A minibinder against a Nonomuraea deserti endonuclease/exonuclease/phosphatase family protein

An arginine on an exposed strand marks this site, offering both a charged side chain and backbone groups with which a binder strand can pair. The target is an endonuclease/exonuclease/phosphatase family protein from Nonomuraea deserti, and the starting design was a 77-residue minibinder. Every structure and outcome here reflects a computer prediction of the interface, not an experiment.

Target sequence: MAHVNQPPAPRLRVGTWNVREGWKGEGDDTGTHDVVRLIQDLDLDVLALQEVPFQGGRSPMLESIARQTPLRHVAGHVLSQAMHVAGSAGIALAARLPLDNVDRVILPNPELAADGLRSFDKGLMTAWLAGEDHRIAVGCLHMVPFRRFGRRAEEPAFGHIWNRAAKEIERVMLPLTFVGGDFNTPRRDLLDLPLEPAHSTARDAVLHSRAARPVALKTVETFSDHPVHVVEFALA

Starting binder: MSRRFYRVPLTDDGVIRFEGTILIIPPEQRRAPRASRGDFHRVNQLRDRTDDRETTYQLFLDENGDAYVMEETRRLR

Co-folded model of the target and the binder:
Amino acid sequence: MAHVNQPPAPRLRVGTWNVREGWKGEGDDTGTHDVVRLIQDLDLDVLALQEVPFQGGRSPMLESIARQTPLRHVAGHVLSQAMHVAGSAGIALAARLPLDNVDRVILPNPELAADGLRSFDKGLMTAWLAGEDHRIAVGCLHMVPFRRFGRRAEEPAFGHIWNRAAKEIERVMLPLTFVGGDFNTPRRDLLDLPLEPAHSTARDAVLHSRAARPVALKTVETFSDHPVHVVEFALA
Amino acid sequence: MSRRFYRVPLTDDGVIRFEGTILIIPPEQRRAPRASRGDFHRVNQLRDRTDDRETTYQLFLDENGDAYVMEETRRLR
């Protein structure tokens, strides 16, 4: 019985990381350097970033990533004021391949309040990676931390927020689709899409379409209160 | 609905910084296909959505490699 020659299945390495605005404490400005150094040590194709710092519509962190790492294609999305540093905070995608068709969505804010805090705007962004043979859809999500306000993500009152995120992803989904995120809940099923979690933590996840198969997981502890979560996928 | 069409800076190494985003235009995209004089070649799109507004930014290059944005904002109901 003859077998057809097949090239090795292509691989895609997808990460998600809440970088906590690069915050390492008062007077410590080394967060961006640590982010760049970690990315240089990881062999990523795409990274979804949450809590990215912005000033005046720019991000020195994102500029440093684009200049100093293989993830030279960067798109940012400002969401809210920053919690720790001056300026604003948001999300981003950084990739080895060009990003096209970038959609930036601010999700409905449930206007929660507890202990002197109010919920910040959260959001989603998506893009297509321009691959030689295939286009790949990638996304970055940062969801409301409902538990911090004494609420649960699955409450019916918040269903419209999850539905909005799902609809915006569905509009751009491709057979190869990956979403990295800080979901702020283990209930990834609230994002009602044909995407499966490849990594299971209390808050963070990488979701993928069934055309991709996870073959390796990596978790790297960092200066942030979130580690980097990386999943390697076989595409085929 | 409003529309604006304007030039944006493009560095010699193909970098556009626009609306909080850094786009790198690969060399093959900076050389437009044979185009009629005055034509623009679309190289990227960025779209912002909130509950009540959508803004679309389409990025173009002309035959000389200069970069432009068509910005269109519409209200959502």
């Amino acid at each position: 019985m003859a077998h057809v020659n097949q090239p090795p299945a292509p691989r895609l390495r997808v990460g998600t990381w809440n970088v906590r605005e690069g915050w390492k404490g008062e007077g410590d400005d080394t967060g961006t350097h640590d982010v760049v150094r970690l990315i240089q040590d990881l062999d990523l194709d795409v990274l979804a970033l949450q809590e990215v710092p912005f000033q005046g519509g720019r991000s020195p962190m994102l500029e440093s990533i684009a200049r100093q790492t293989p993830l030279r294609h960067v798109a940012g999305h400002v969401l809210s004021q920053a919690m720790h540093v001056a300026g604003s905070a948001g999300i981003a995608l950084a990739a080895r391949l060009p990003l096209d068709n970038v959609d930036r969505v601010i999700l409905p804010n449930p206007e929660l309040a507890a202990d002197g805090l109010r919920s910040f705007d959260k959001g989603l962004m998506t893009a297509w990676l321009a691959g030689e043979d295939h286009r790949i859809a990638v996304g970055c999500l940062h969801m409301v931390p409902f538990r911090r306000f004494g609420r649960r993500a699955e409450e019916p009152a918040f269903g419209h927020i999850w539905n909005r995120a799902a609809k915006e992803i569905e509009r751009v989904m491709l057979p190869l689709t990956f979403v990295g995120g800080d979901f702020n809940t283990p209930r990834r099923d609230l994002l009602d899409l044909p995407l499966e979690p490849a990594h299971s933590t209390a808050r963070d996840a990488v979701l993928h379409s069934r055309a991709a198969r996870p073959v390796a997981l990596k978790t790297v502890e960092t200066f942030s209160d979130h580690p980097v979560h990386v999943v390697e996928f076989a595409l085929a | 609905m409003s529309r604006r069409f304007y030039r944006v800076p493009l560095t010699d190494d193909g970098v556009i910084r626009f609306e909080g985003t850094i786009l790198i235009i690969p060399p093959e995209q900076r050389r437009a296909p044979r185009a009629s004089r005055g034509d623009f070649h679309r190289v990227n799109q960025l779209r912002d959505r909130t509950d009540d507004r959508e803004t679309t930014y389409q990025l173009f290059l002309d035959e000389n490699g200069d970069a432009y944005v068509m910005e269109e904002t519409r209200r959502l109901r």

Each round altered the parent sequence, the best design up to that point, and was compared with it.

Round 1. Changing the binder's Asp51 to Trp scored below the parent sequence. This loop aspartate had formed a salt bridge with the target's Arg164, which the tryptophan only grazed. The large, neutral ring apparently offered little in exchange for the charge pair.

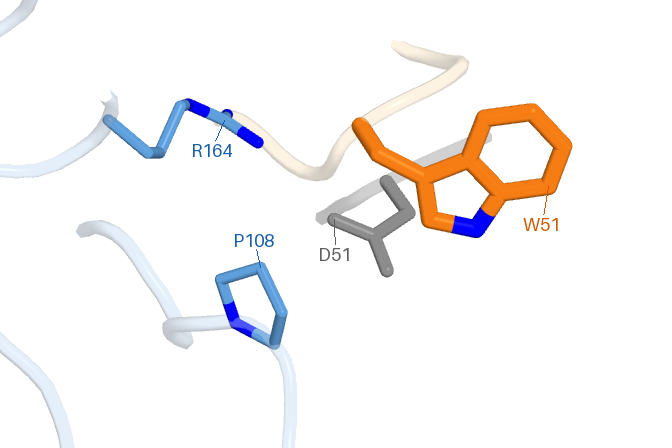
Asp51 to Trp near the target's Pro108 and Arg164, with the old side chain gray, the new one orange and target residues blue. Dashes in these pictures mark polar contacts in a single prediction; the text goes by what most predictions agree on, which may be fewer bonds.

Round 2. With Arg49 changed to Glu in strand 4, the binder was predicted to bind more weakly. The arginine had paired its backbone with the target's Arg104 and Ile106 and formed a salt bridge with Glu168, despite lying near Arg164 and Arg171. The variant could not be placed reliably, but repulsion from Glu168 may have outweighed any attraction to those arginines.

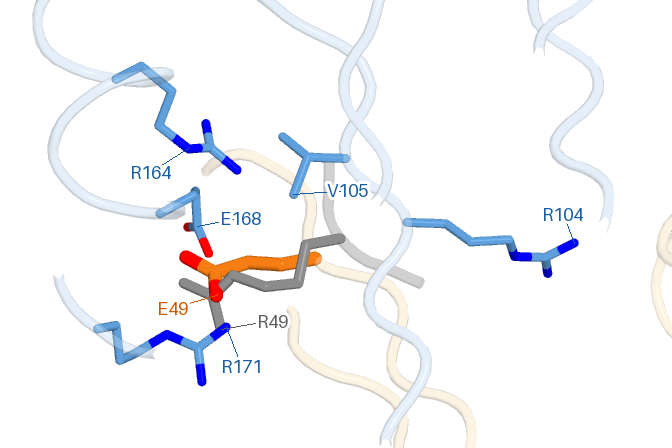
Arg49 to Glu beside the target's Arg104, Arg164, Glu168 and Arg171.

Round 3. Thr21 to Asp, together with Arg47 to Tyr, scored far below the parent sequence. In strand 3, Thr21 had rested on the target's Ala75 and hydrogen-bonded to the Gly76 backbone. In strand 4, Arg47 had paired with Val102 and Arg104 and formed a salt bridge with Asp103. No dependable binding position emerged, and neither change could be blamed alone.

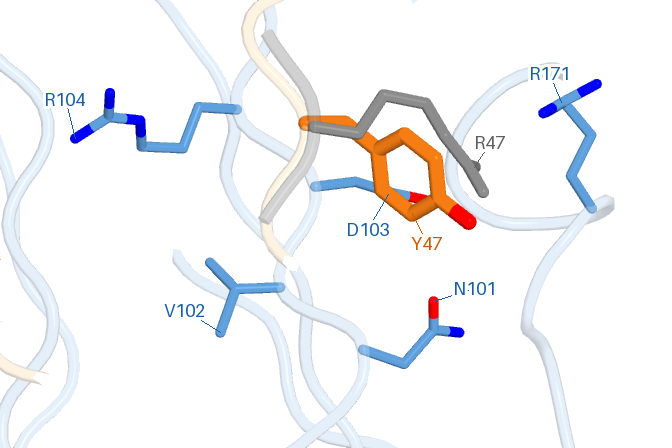
Arg47 to Tyr, overlaid on the earlier pose, near the target's Asn101, Asp103 and Arg104.

Round 4. Phe18 to Ile and Ile22 to Leu gave a design predicted to bind more tightly, which became the parent sequence. Position 18 in strand 2, previously without a stable contact, gained a backbone hydrogen bond to the target's Arg104. Position 22 moved from Glu63 to lie against Arg58, and its backbone partner switched from Val74 to Gly76, suggesting that strand 3 had slid along the target. The binder's Val15 now touched Glu63, and its Arg17 no longer faced the like charge of Arg58. The credit belonged to the pair.

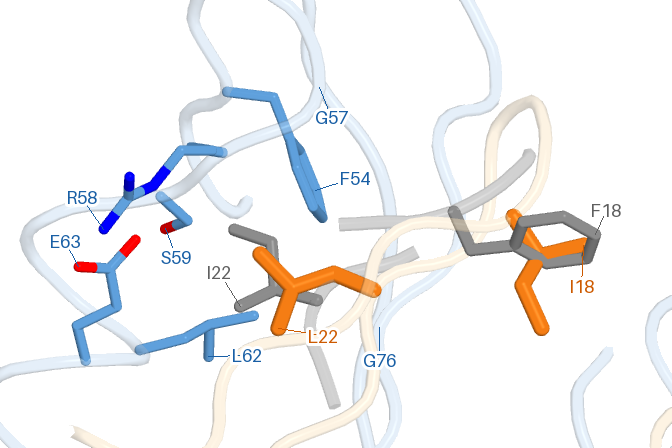
Ile22 to Leu and Phe18 to Ile, with the old binder overlaid on the new pose, near the target's Phe54, Arg58, Glu63 and Gly76.

Round 5. Predicted binding was far worse after Pro26 to Ala. Both versions of this loop residue lay against the target's Arg72 and His73, so the local contacts did not explain the drop. Elsewhere, the binder's Gly20 lost its backbone pairing with Val78, Ile24 left Leu62, and Glu28 lost a salt bridge with Arg72.

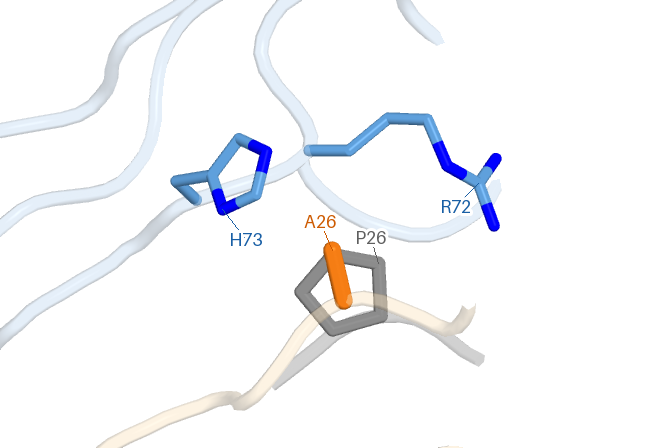
Pro26 to Ala beside the target's Arg72 and His73.

Round 6. Arg47 to Asn scored above the parent sequence and was carried forward. The asparagine gave up the salt bridge with the target's Asp103 but hydrogen-bonded to both Asn101 and Asp103, keeping the backbone pairing with Val102. The binder's Gln45 also gained a backbone bond with Asn101, although Asp51 lost its salt bridge in this model. A short amide seemed to fit this polar strand edge more closely than a long, flexible arginine.

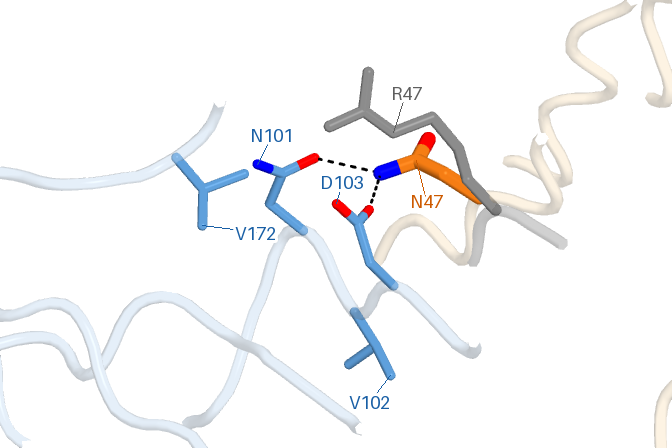
Arg47 to Asn among the target's Asn101, Val102 and Asp103.

Round 7. The combination of Arg17 to Val and Thr21 to Ala was predicted to bind better and became the parent sequence. Arg17 had touched the target's Gly57 and hydrogen-bonded to the Gly56 backbone, whereas valine settled against Gly57 and Arg58. Ala21 stayed against Arg104 without threonine's hydrogen bond. The binder's Val15 also reached Arg58, and Arg49 gained a salt bridge with Glu168. Small nonpolar groups may have suited the hydrocarbon stems of the target's arginines, though neither change was tested alone.

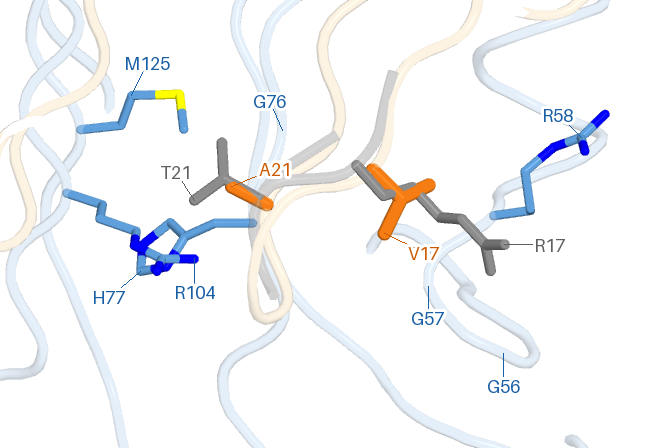
Arg17 to Val and Thr21 to Ala near the target's Gly56, Gly57, Arg58 and Arg104.

Round 8. Gln29 to Ile with Asn44 to Leu scored about level with the parent sequence, which was retained. In the loop, Ile29 still touched the target's His73 but lacked glutamine's hydrogen bond. In strand 4, Leu44 exchanged hydrogen bonds to the Leu99 and Asn101 backbones for contact with Asp100. Nonpolar contact may have roughly offset the lost bonds.

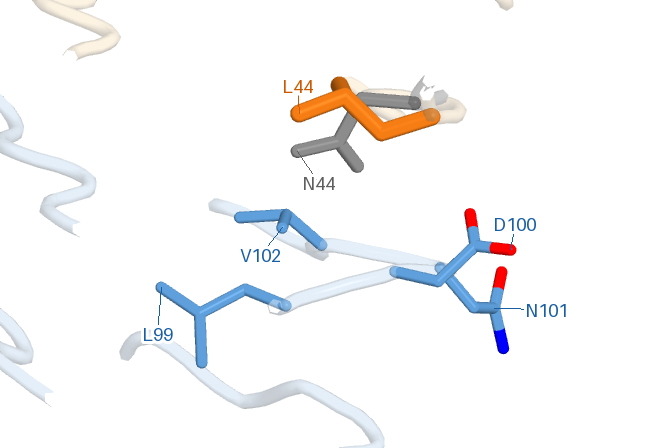
Asn44 to Leu beside the target's Leu99, Asp100 and Asn101.

Round 9. When Ile24 became Pro and Asn47 became Ile, the design was predicted to bind far more weakly. Ile24 had nestled among the target's Leu62, Glu63, Ala66 and Val74 while pairing its backbone with Val74. Proline lacks the backbone NH used in strand pairing, and isoleucine cannot reproduce Asn47's side-chain bonds to Asn101 and Asp103. Either could have mattered, but the variant had no trustworthy pose to inspect.

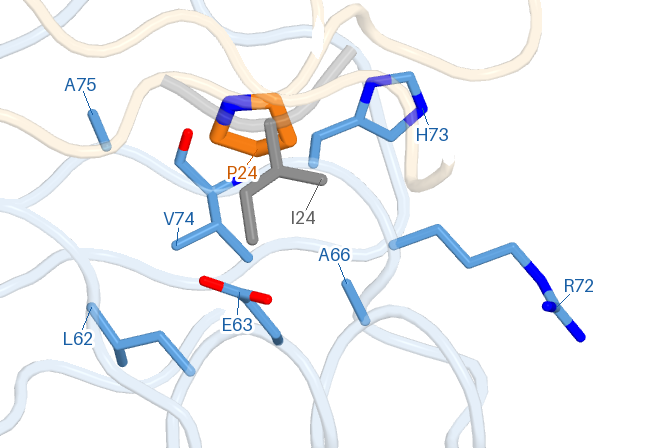
Ile24 to Pro, overlaid on the earlier pose, near the target's Leu62, Glu63, Ala66 and Val74.

Round 10. Pro26 to Ala, now on the updated parent sequence, left predicted binding essentially unchanged and was not kept. Alanine again preserved contact with the target's Arg72 and His73, this time with no losses elsewhere. The cost seen in round 5 therefore appeared to depend on the rest of the binder.

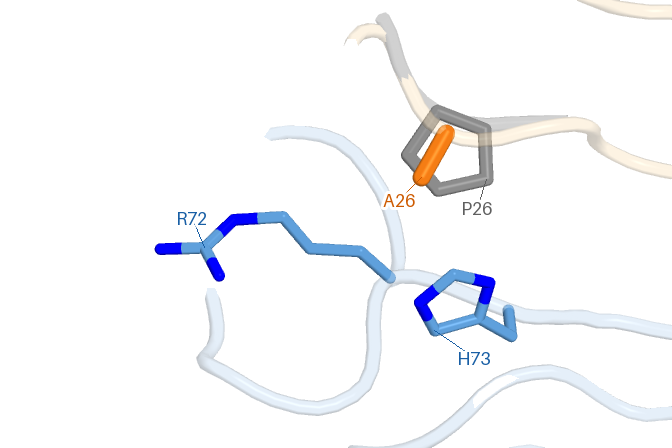
Pro26 to Ala against the target's Arg72 and His73.

Round 11. Leu22 to Asn was predicted to bind worse. Asparagine kept the backbone pairing with the target's Gly76 and the contact with Arg58, but no longer touched Phe54. A polar amide was probably a poor replacement for leucine beside that aromatic ring. The binder's Glu54 also came near the like charge of the target's Asp103.

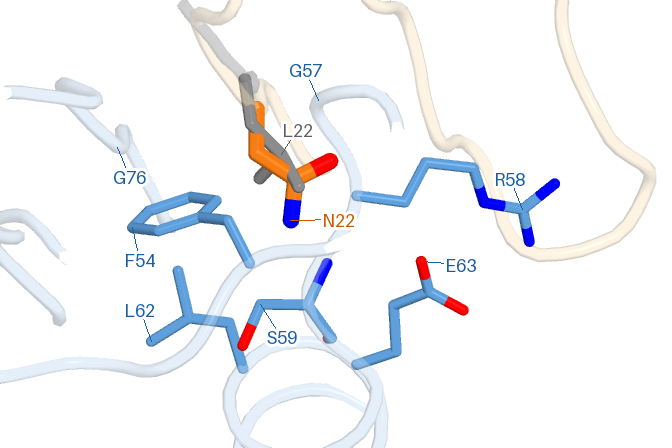
Leu22 to Asn near the target's Phe54, Arg58 and Gly76.

Round 12. The change from Gln29 to Leu scored below the parent sequence. Glutamine had lain against the target's His73 and hydrogen-bonded to it, while leucine made no lasting contact. The binder's Asp13 also lost its salt bridge with Arg67. Since Ile29 had stayed on His73 in round 8, keeping that contact may have mattered more than the hydrogen bond itself.

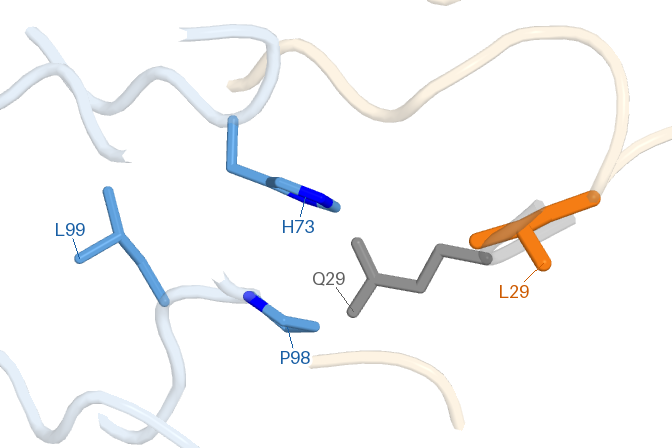
Gln29 to Leu near the target's His73, Pro98 and Leu99.

Round 13. Arg42 to Tyr plus Asn44 to Leu made no clear difference to predicted binding, so the parent sequence stood. Tyr42 replaced a salt bridge to the target's Asp100 with a hydrogen bond and close contact. Leu44 again leaned on Asp100 in place of bonding to the nearby backbone. This end of strand 4 seemed to accept several chemistries.

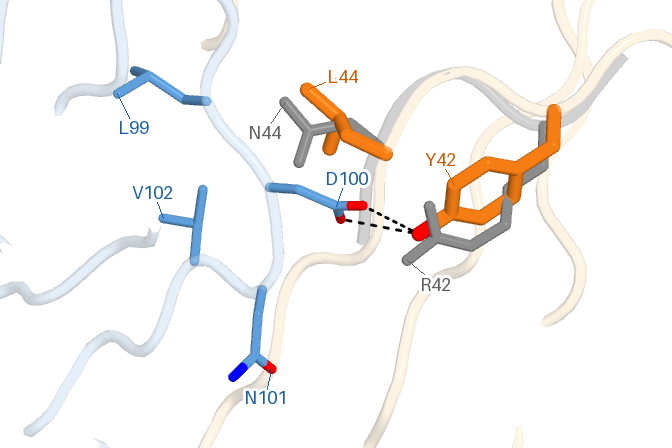
Asn44 to Leu and Arg42 to Tyr near the target's Leu99, Asp100 and Asn101.

Round 14. Gln45 to Thr scored on a par with the parent sequence and was not adopted. Threonine retained the backbone bonds to the target's Asp100 and Val102 but lost the one to Asn101. This position worked through its main chain, which probably explained its tolerance.

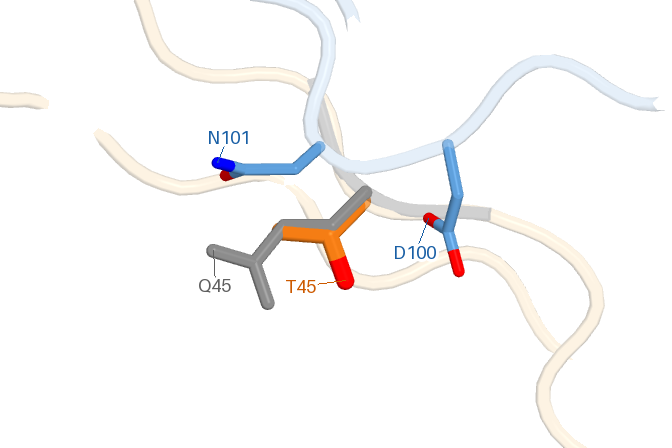
Gln45 to Thr beside the target's Asp100 and Asn101.

Round 15. After Glu19 to Asp and Pro26 to Ala, predicted binding was much the same, and the parent sequence stayed. In its loop, Asp19 kept a backbone hydrogen bond to the target's Arg104 and added a salt bridge, while Ala26 still touched Arg72 and His73. The binder's Glu28 gained a hydrogen bond to His73, and Arg49 stopped packing against Glu168. The extra charge pair brought no evident net gain.

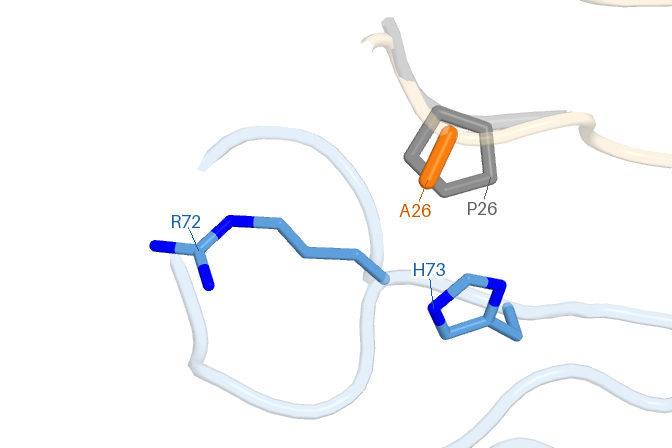
Pro26 to Ala next to the target's Arg72 and His73.

The best design came from round 7 and carried Arg17 to Val, Phe18 to Ile, Thr21 to Ala, Ile22 to Leu and Arg47 to Asn. It scored far above the starting design, with a confidently predicted interface.

Final binder: MSRRFYRVPLTDDGVIVIEGALLIIPPEQRRAPRASRGDFHRVNQLNDRTDDRETTYQLFLDENGDAYVMEETRRLR

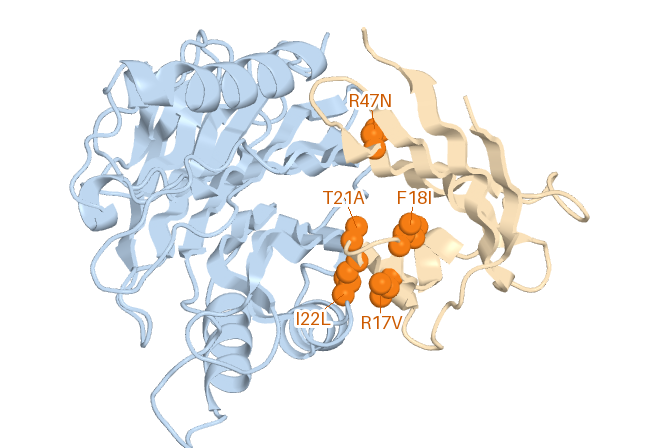
The final complex, with the target pale blue, the binder pale orange and side chains that differ from the start as orange spheres.

The predictions favored a binder that paired backbones with two stretches of the target: strand 3 and its preceding loop along Val74 to Val78, and strand 4 along Asn101 to Arg104. On the first side, they favored hydrophobic side chains, with the binder's Leu22 against Phe54 and Arg58, Ile24 against Leu62 and Ala66, and compact residues at 17 and 21 beside Arg58 and Arg104. On the second, they favored a short amide at binder position 47 for Asn101 and Asp103, arginine at 49 for Glu168, and aspartate at 51 for Arg164. The binder's Gln29 usefully held His73, while positions 19, 42, 44 and 45 tolerated the alternatives tried, as did 26 in the later parent sequence.

The models argued against a polar residue at binder position 22, leucine at 29, an acid at 49 and a bulky ring at 51. Proline at 24, aspartate at 21, and tyrosine or isoleucine at 47 also looked risky, although each was tested only alongside another change.